The target is an Hfq-related domain-containing protein from Synechococcus.

Target sequence: MASASQPELDTNLPGVRLLQEWIRVGLVLQLEMANGSLHEGILQWQDPEFLALQSVGSEWPKLIKRSQVSQISSLSLAKEPTQVTIPSSRPCLPPT

Starting nanobody (VHH) sequence: EVQLVESGGGLVQAGGSLRLSCVASGITVGSSAMAWYRQPPGNERDWVATIFGTYISYADSVKGRFTVSRDNAKNTLYLQMNSLEPEDTATYYCWDQRRDIWGQGTLVTVSS

The two are predicted to dock like this:
């Protein structure tokens, strides 16, 4: 008998909402796995068990188990910007 | 010094087309994720499209009408905008994620 043990993704959680915003805008992320390995790419979608990570040059996204991820961060080479005059322009964070 | 300069904005009738350019200096277009954002008058900035290597993604509101492309020889990112609607009226910006650098913007006005 097929298991119905997959939980529904809780969209009220701030982490889920932040990841959803990052998916929406295509932000490049770095995922650190529980074993210390690093993966870089854009999240295409998420569900309760998986994150779909699209890397440069790959034809297909990699399905990464949520339970095996220890840290997710935005990929950046430098600290906050040098004095550039621009409108407020960071991708929106999800509301809490 | 890293700099992004947008151009190609202007006044266009609804249903028309425009191509925006973002010329980069100090970085190579395509070496990092880049994006187009827009800020309609009196509203917050809004994501339009992202390009990362060969991966391209669009906001639902522009999918099928806007196309991002890149010319490595000119170090330029393009936004081709077709079937323009008055709701597309905004200042359009390009953004480099790795260095968190924005251009100064180019105004697009779509008249009905």
């Amino acid at each position: 008998m097929a298991s119905a043990s997959q939980p529904e993704l809780d969209t009220n959680l701030p982490g889920v909402r932040l990841l959803q915003e990052w998916i929406r805008v295509g932000l490049v992320l770095q995922l650190e796995m529980a074993n210390g390995s690093l993966h870089e790419g854009i999240l295409q979608w998420q569900d309760p068990e998986f994150l779909a990570l699209q890397s440069v040059g790959s034809e297909w996204p990699k399905l990464i188990k949520r339970s095996q991820v220890s840290q997710i961060s935005s990929l950046s080479l430098a600290k906050e910007p040098t004095q550039v005059t621009i409108p407020s322009s960071r991708p929106c964070l999800p509301p809490t | 010094e890293v700099q992004l300069v947008e151009s190609g904005g202007g006044l266009v009738q609804a249903g028309g087309s425009l191509r925006l350019s973002c010329v980069a200096s100090g970085i190579t277009v395509g070496s990092s994720a880049m994006a187009w954002y827009r800020q309609p008058p009196g509203n917050e900035r809004d994501w339009v499209a992202t390009i990362f290597g060969t991966y391209i993604s669009y906001a639902d509101s522009v999918k099928g009408r806007f196309t991002v492309s890149r010319d490595n020889a000119k170090n330029t990112l393009y936004l081709q905008m077709n079937s323009l609607e008055p709701e597309d009226t905004a200042t359009y910006y390009c953004w480099d994620q790795r260095r968190d650098i924005w251009g100064q913007g180019t105004l697009v006005t779509v008249s009905s």

Every structure and binding outcome here is a computed prediction, and nothing has been measured.

## Mutant 1: position 97

The edit is glutamine 97 to alanine in the binder's CDR3 (numbering is sequential along each chain). The starting design cannot be placed reliably on the target, so Gln97 has no assigned contacts. With alanine in place, predicted binding falls. The mutant cannot be placed either, so contacts offer no explanation. The starting design stays.

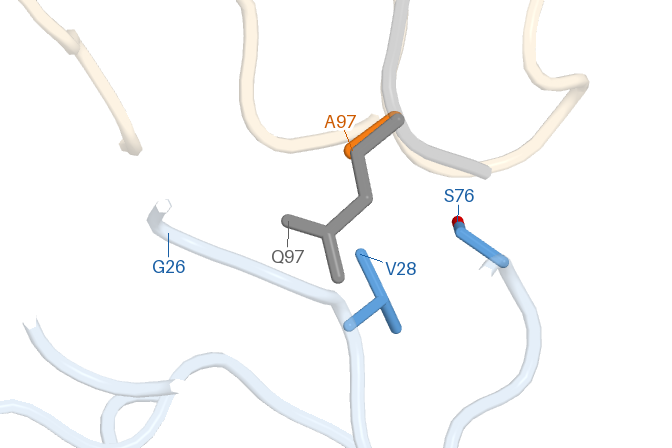
Glutamine 97 to alanine, with the old binder laid onto the new pose: old side chain gray, new one orange, and target Gly26, Val28 and Ser76 blue. Only one of the repeated predictions is pictured each time, with dashes for its possible hydrogen bonds; a bond that most other predictions lack is treated as absent in the text.

## Mutant 2: position 52

The edit is phenylalanine 52 to tyrosine in CDR2, again with no earlier contacts to assign. The predicted result is a gain over the starting design. A defined pose appears, with Tyr52 against target Val28, Gly41, Ile42, Ser55 and Val56 and hydrogen-bonded to the Val56 backbone. The added hydroxyl probably anchors the ring on this largely nonpolar patch. Tyr52 is carried forward.

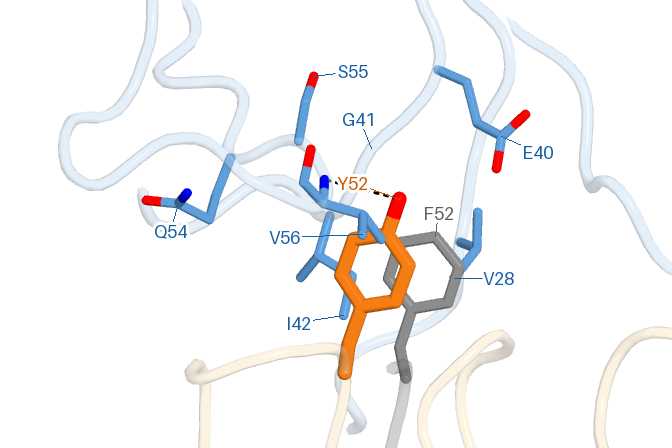
Phenylalanine 52 to tyrosine, beside target Val28, Gly41, Ile42, Ser55 and Val56.

## Mutant 3: positions 52 and 100

Tyrosine 52 to phenylalanine comes with aspartate 100 to glutamate in CDR3. Tyr52 covers the patch around target Val28 and Ile42, while Asp100 only grazes target Ser76. For this binder, the pair is predicted to hinder binding. The pose becomes undefined, as it was earlier with Phe52. That points to the missing hydroxyl, though Glu100 may contribute. Neither edit is kept.

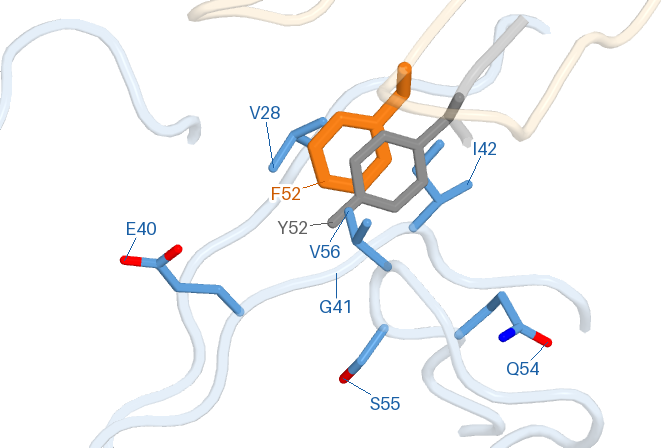
Tyrosine 52 to phenylalanine, beside target Val28, Glu40, Ile42 and Val56.

## Mutant 4: position 100

Aspartate 100 to leucine replaces the acidic residue that brushes target Ser76. The edit is expected to lower affinity. No reliable pose remains, which so marginal a contact does not explain. Asp100 stays.

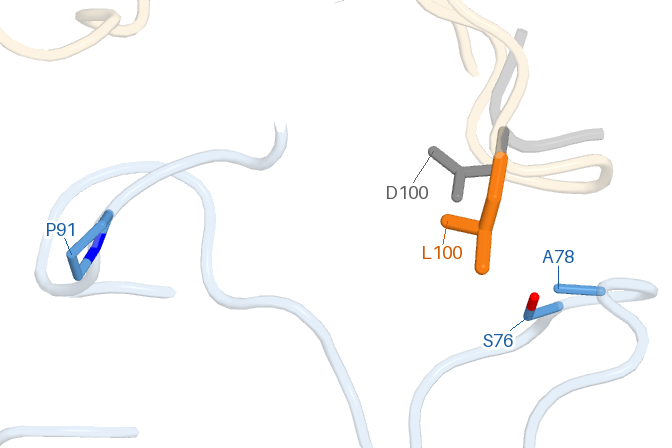
Aspartate 100 to leucine, with target Ser76, Ala78 and Pro91.

## Mutant 5: positions 50 and 55

Threonine 50 to proline and tyrosine 55 to serine both lie in CDR2. Thr50 hydrogen-bonds to the target's Val25 backbone and rests on its Gly26, while Tyr55 lies against target Ile42. The pair is likely a large setback. The binder no longer settles on the target. Proline lacks threonine's hydrogen-bond donors and serine offers little packing surface, so either could be responsible. Both are dropped.

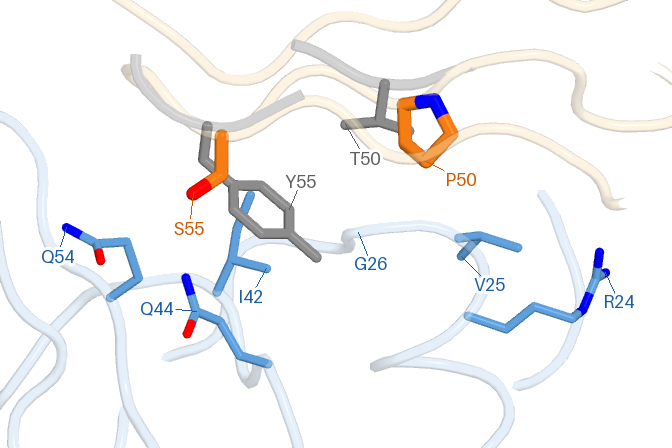
Threonine 50 to proline and tyrosine 55 to serine, laid onto the earlier design's pose, near target Val25, Gly26 and Ile42.

## Mutant 6: position 55

Tyrosine 55 to leucine replaces the ring on target Ile42 with a branched aliphatic group. With leucine in place, modelled binding rises. The pose shifts, and Leu55 meets target Gly41, Ile42, Gln54 and Val56, suggesting that the smaller hydrophobe fits more easily.

Binder Thr50 moves its backbone partner from target Val25 to Gly26, and its packing from Gly26 to Ile42. Binder Tyr52 leaves Ile42, and framework Trp47 gains contact with target Gly26. Leu55 joins Tyr52 in the best design so far.

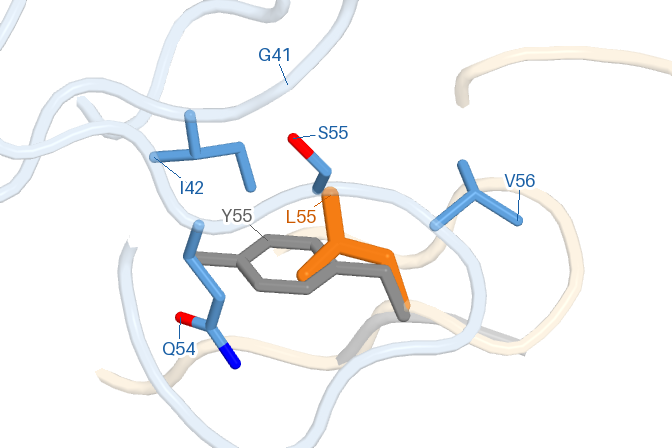
Tyrosine 55 to leucine, with the old binder laid onto the new pose, near target Gly41, Ile42, Gln54 and Val56.

## Mutant 7: position 57

Serine 57 to lysine lengthens a CDR2 residue that only skims target Ile42 and Gln44. The computed result is a gain over the best design so far. Lys57 hydrogen-bonds to the target's Ile23 backbone, probably because it can reach a carbonyl that serine cannot.

The pose shifts again. Binder Thr50 leaves target Gly26 and Ile42 to regain the Val25 backbone, Tyr52 gains packing against target Gly41 and Ile42, and Trp47 leaves target Gly26. Lys57 is carried forward.

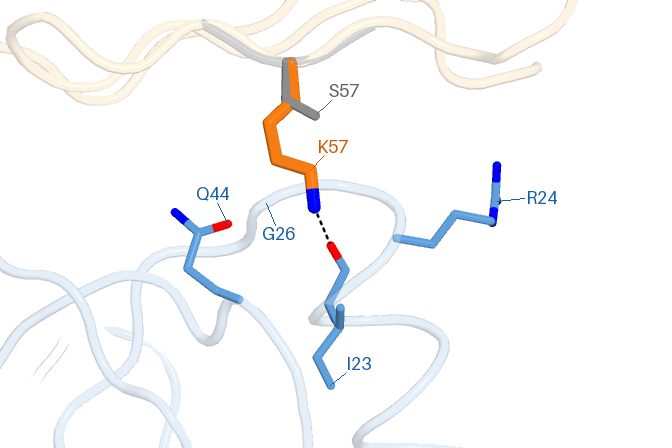
Serine 57 to lysine, with the old binder laid onto the new pose, near target Ile23, Arg24, Gly26 and Gln44.

## Mutant 8: positions 55 and 98

Leucine 55 to serine comes with arginine 98 to isoleucine in CDR3. Leu55 now rests on target Gln54. Arg98 forms a salt bridge with target Glu40, lies against Leu75 and Leu77, and shares a backbone hydrogen bond with Leu77. Together, the edits are predicted to hinder binding severely.

In a shifted pose, Ser55 grazes target Ile42 and Gln44, Ile98 meets target Val28, and Tyr52 loses a hydrogen bond to target Glu40. New contacts from binder Trp95 to target Ser76 and binder Gln97 to the target's Gly26 backbone do not compensate. Lost charge pairing and lost packing may both matter. Neither edit is kept.

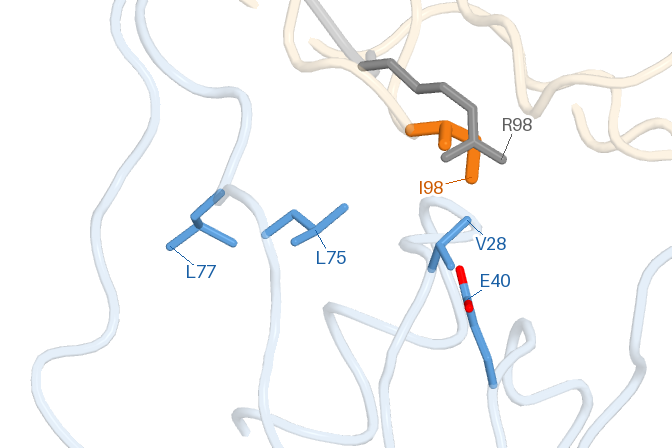
Arginine 98 to isoleucine, with target Val28, Glu40, Leu75 and Leu77.

## Mutant 9: positions 52 and 98

Tyrosine 52 to proline and arginine 98 to asparagine replace the binder residues that engage target Glu40 by hydrogen bond and salt bridge. The pair is expected to lower affinity greatly. No dependable pose emerges. Losing either the ring or the positive charge could account for this, and both edits are dropped.

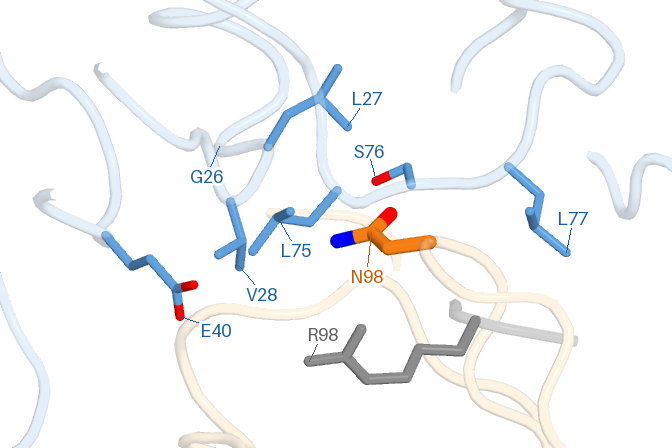
Arginine 98 to asparagine, near target Val28, Glu40, Leu75 and Leu77.

## Mutant 10: position 52

Tyrosine 52 to threonine replaces the ring that bonds to target Glu40 and covers Val28, Gly41, Ile42, Ser55 and Val56. This is likely a major setback.

Thr52 touches target Ile42 and bonds to the Gly26 backbone. As the pose shifts, binder Ala33, Trp47 and Leu55 lose contacts with target Val28, Val25 and Gln54, respectively, while binder Lys57 and Gln97 gain target Gly26 and Ser74. A hydroxyl apparently needs the ring's reach and breadth here. Tyr52 stays.

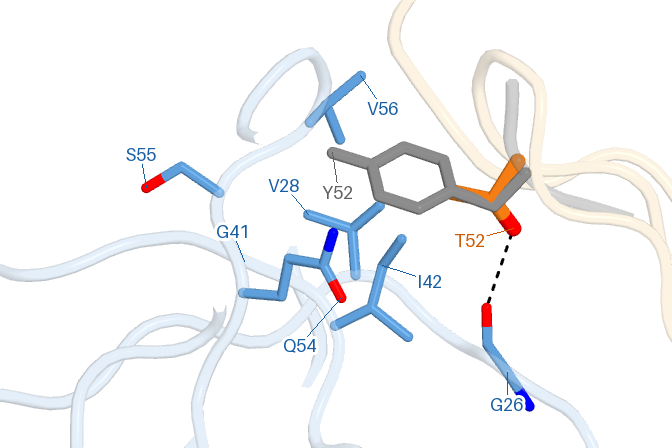
Tyrosine 52 to threonine, with target Gly26, Val28, Ile42 and Val56.

## Mutant 11: position 55

Leucine 55 to glutamine puts an amide where the binder rests on target Gln54. With glutamine in place, predicted binding falls sharply. Gln55 only brushes target Ile42, Gln44, Gln54 and Ser55, and the shifted pose takes binder Tyr52 off target Gly41. Since the side chains are similar in size, nonpolar character probably matters. Leu55 stays.

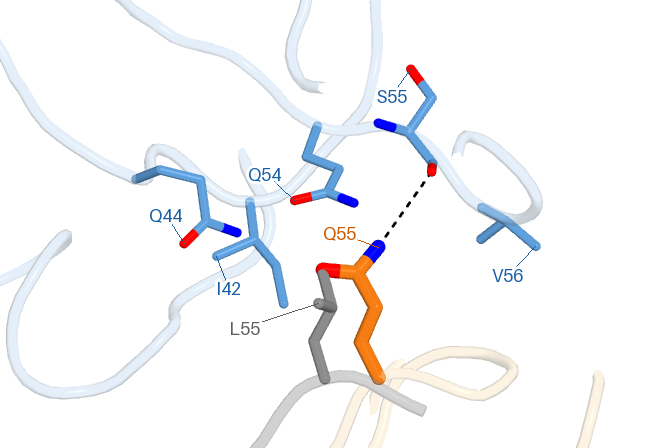
Leucine 55 to glutamine, with target Ile42, Gln44, Gln54 and Ser55.

## Mutant 12: positions 55 and 57

The edits are leucine 55 to tyrosine and lysine 57 to arginine. The old residues contact target Gln54 and the Ile23 backbone, respectively. The predicted result is a loss relative to the best design so far. Tyr55 lies against target Ile42 and Gln44, while Arg57 keeps the backbone bond and adds packing on target Ile23 and Arg24. The contacts do not explain the loss, and this mutant cannot separate the edits. Both are dropped.

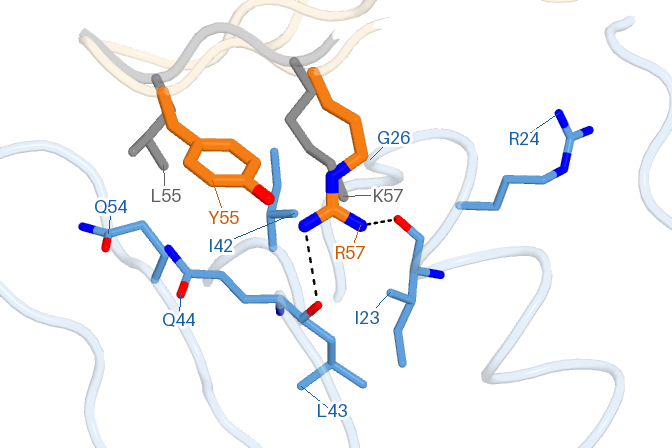
Leucine 55 to tyrosine and lysine 57 to arginine, with target Ile23, Arg24, Ile42, Gln44 and Gln54.

## Mutant 13: position 33

Alanine 33 to arginine enlarges a CDR1 residue that sits against target Val28. For this binder, the edit is predicted to hinder binding strongly. Arg33 bonds to the backbone of target Val25 and Gly26 and lies along Leu27 and Val28. However, binder Arg98 loses its salt bridge to target Glu40 and its packing on Leu75, suggesting that the added bulk or charge disturbs more valuable contacts. Ala33 stays.

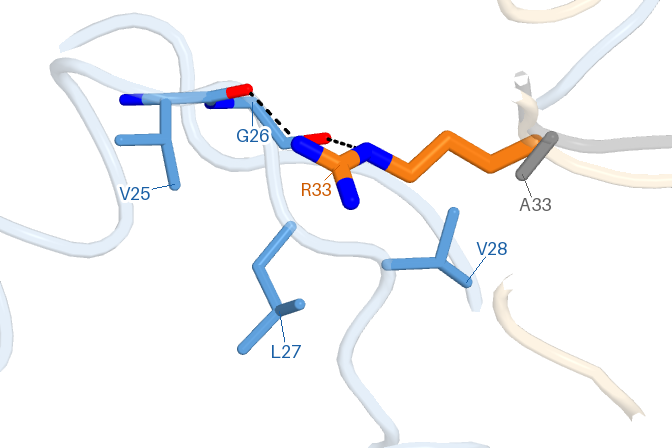
Alanine 33 to arginine, with target Val25, Gly26, Leu27 and Val28.

## Mutant 14: position 55

Leucine 55 to tyrosine is now made alone, at the contact with target Gln54. It is expected to lower affinity. Tyr55 meets both target Ile42 and Gln54, so the cause may be shape rather than missing contact. This agrees with mutant 6 and means that Arg57 need not have caused the loss in mutant 12. Leu55 stays.

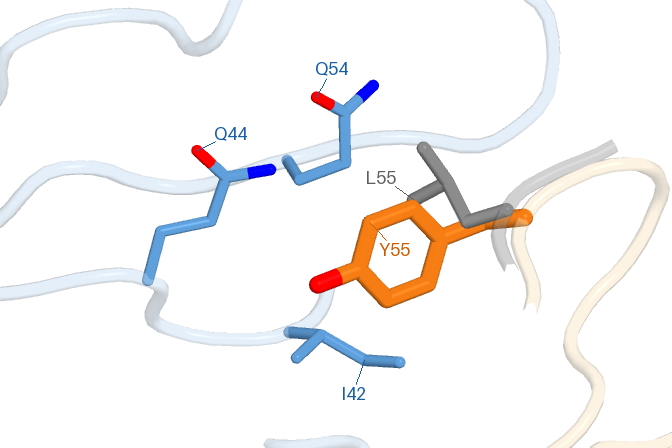
Leucine 55 to tyrosine, with target Ile42, Gln44 and Gln54.

## Mutant 15: positions 30 and 31

Glycine 30 to glutamate and serine 31 to threonine change CDR1 residues that make no consistent contact with the target. The pair is likely an improvement. The pose shifts, but neither new residue engages the target steadily, so direct contacts do not explain the gain. A less flexible loop is one possibility. Both edits are carried forward, with neither credited alone.

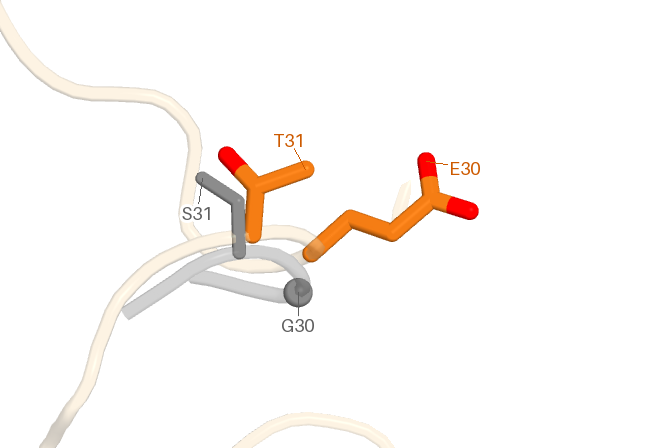
Glycine 30 to glutamate and serine 31 to threonine, with no target residue near enough to draw.

## Mutant 16: position 55

Leucine 55 to glycine removes a side chain that now lies against target Ile42 and Gln54. With glycine in place, computed binding falls steeply. Gly55 makes no lasting contact. The shifted pose brings binder Thr50 onto target Gly26 and gives binder Arg98 a backbone bond with target Leu77, but these apparently cannot replace leucine's packing. The edit is dropped.

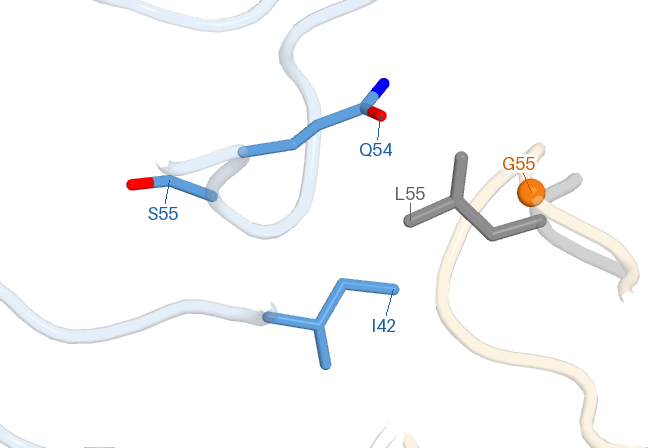
Leucine 55 to glycine, with target Ile42, Gln54 and Ser55.

## Mutant 17: positions 33 and 100

Alanine 33 to lysine comes with aspartate 100 to serine. Ala33 sits on target Val28, and Asp100 grazes target Ser76. The predicted result is a large loss relative to the best design so far.

Lys33 keeps the Val28 contact and forms a salt bridge with target Glu40, while Ser100 skims target Ser76 and Lys79. The pose shifts, and binder Arg98 leaves target Leu75. The resemblance to mutant 13 suggests crowding at position 33, although Ser100 may contribute. Neither edit is kept.

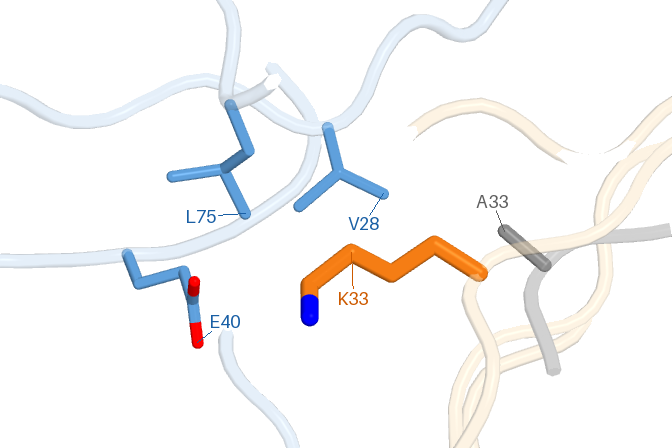
Alanine 33 to lysine, with target Val28, Glu40 and Leu75.

## The resulting design

The best design overall is mutant 15, which carries Glu30, Thr31, Tyr52, Leu55 and Lys57. It is predicted to bind far better than the start, with moderate confidence in the modelled interface.

Final sequence: EVQLVESGGGLVQAGGSLRLSCVASGITVETSAMAWYRQPPGNERDWVATIYGTLIKYADSVKGRFTVSRDNAKNTLYLQMNSLEPEDTATYYCWDQRRDIWGQGTLVTVSS

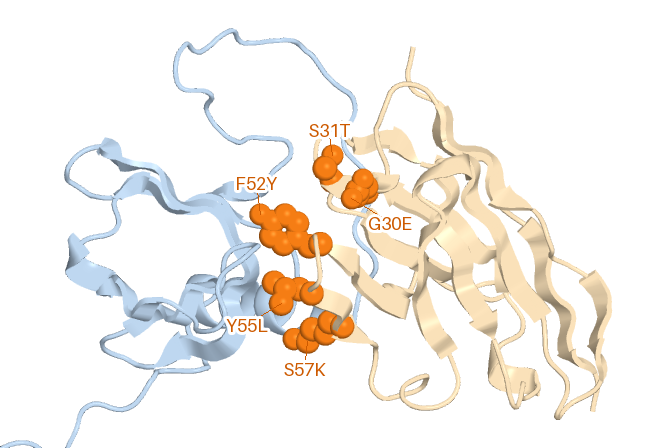
The whole final complex, with the target pale blue, the binder pale orange and the side chains that differ from the start as orange spheres.

The predictions favor a binder that covers the target's nonpolar surface around Val28 and Ile42, pairs with its Glu40, and hydrogen-bonds to the backbone of its helix. In CDR2, they favor tyrosine at 52, whose ring covers that surface while bonding to Glu40, and a medium-sized aliphatic residue, leucine, at 55 against target Ile42 and Gln54. A long hydrogen-bond donor, lysine, suits position 57 and reaches the target's Ile23 backbone, while binder Trp47 and Thr50 bond to the nearby Val25 backbone.

Elsewhere, the favored design keeps a small alanine at 33 against target Val28 and a positive arginine at 98 against target Glu40 and Leu75, though position 98 is only ever edited alongside another. Binder Trp95 and Gln97 rest on target Leu27, and Gln97 also bonds to the target's Val28 backbone. Glu30 and Thr31 are favored as a pair, without steady target contact.

The predictions disfavor removing the ring or hydroxyl at 52, placing glycine, glutamine or tyrosine at 55, and putting long basic residues at 33. Alanine at 97 and leucine at 100 also fare worse, for unclear reasons. Added contacts bring no predicted gain in the mutants that loosen the hold of binder Arg98 on target Glu40 or Leu75.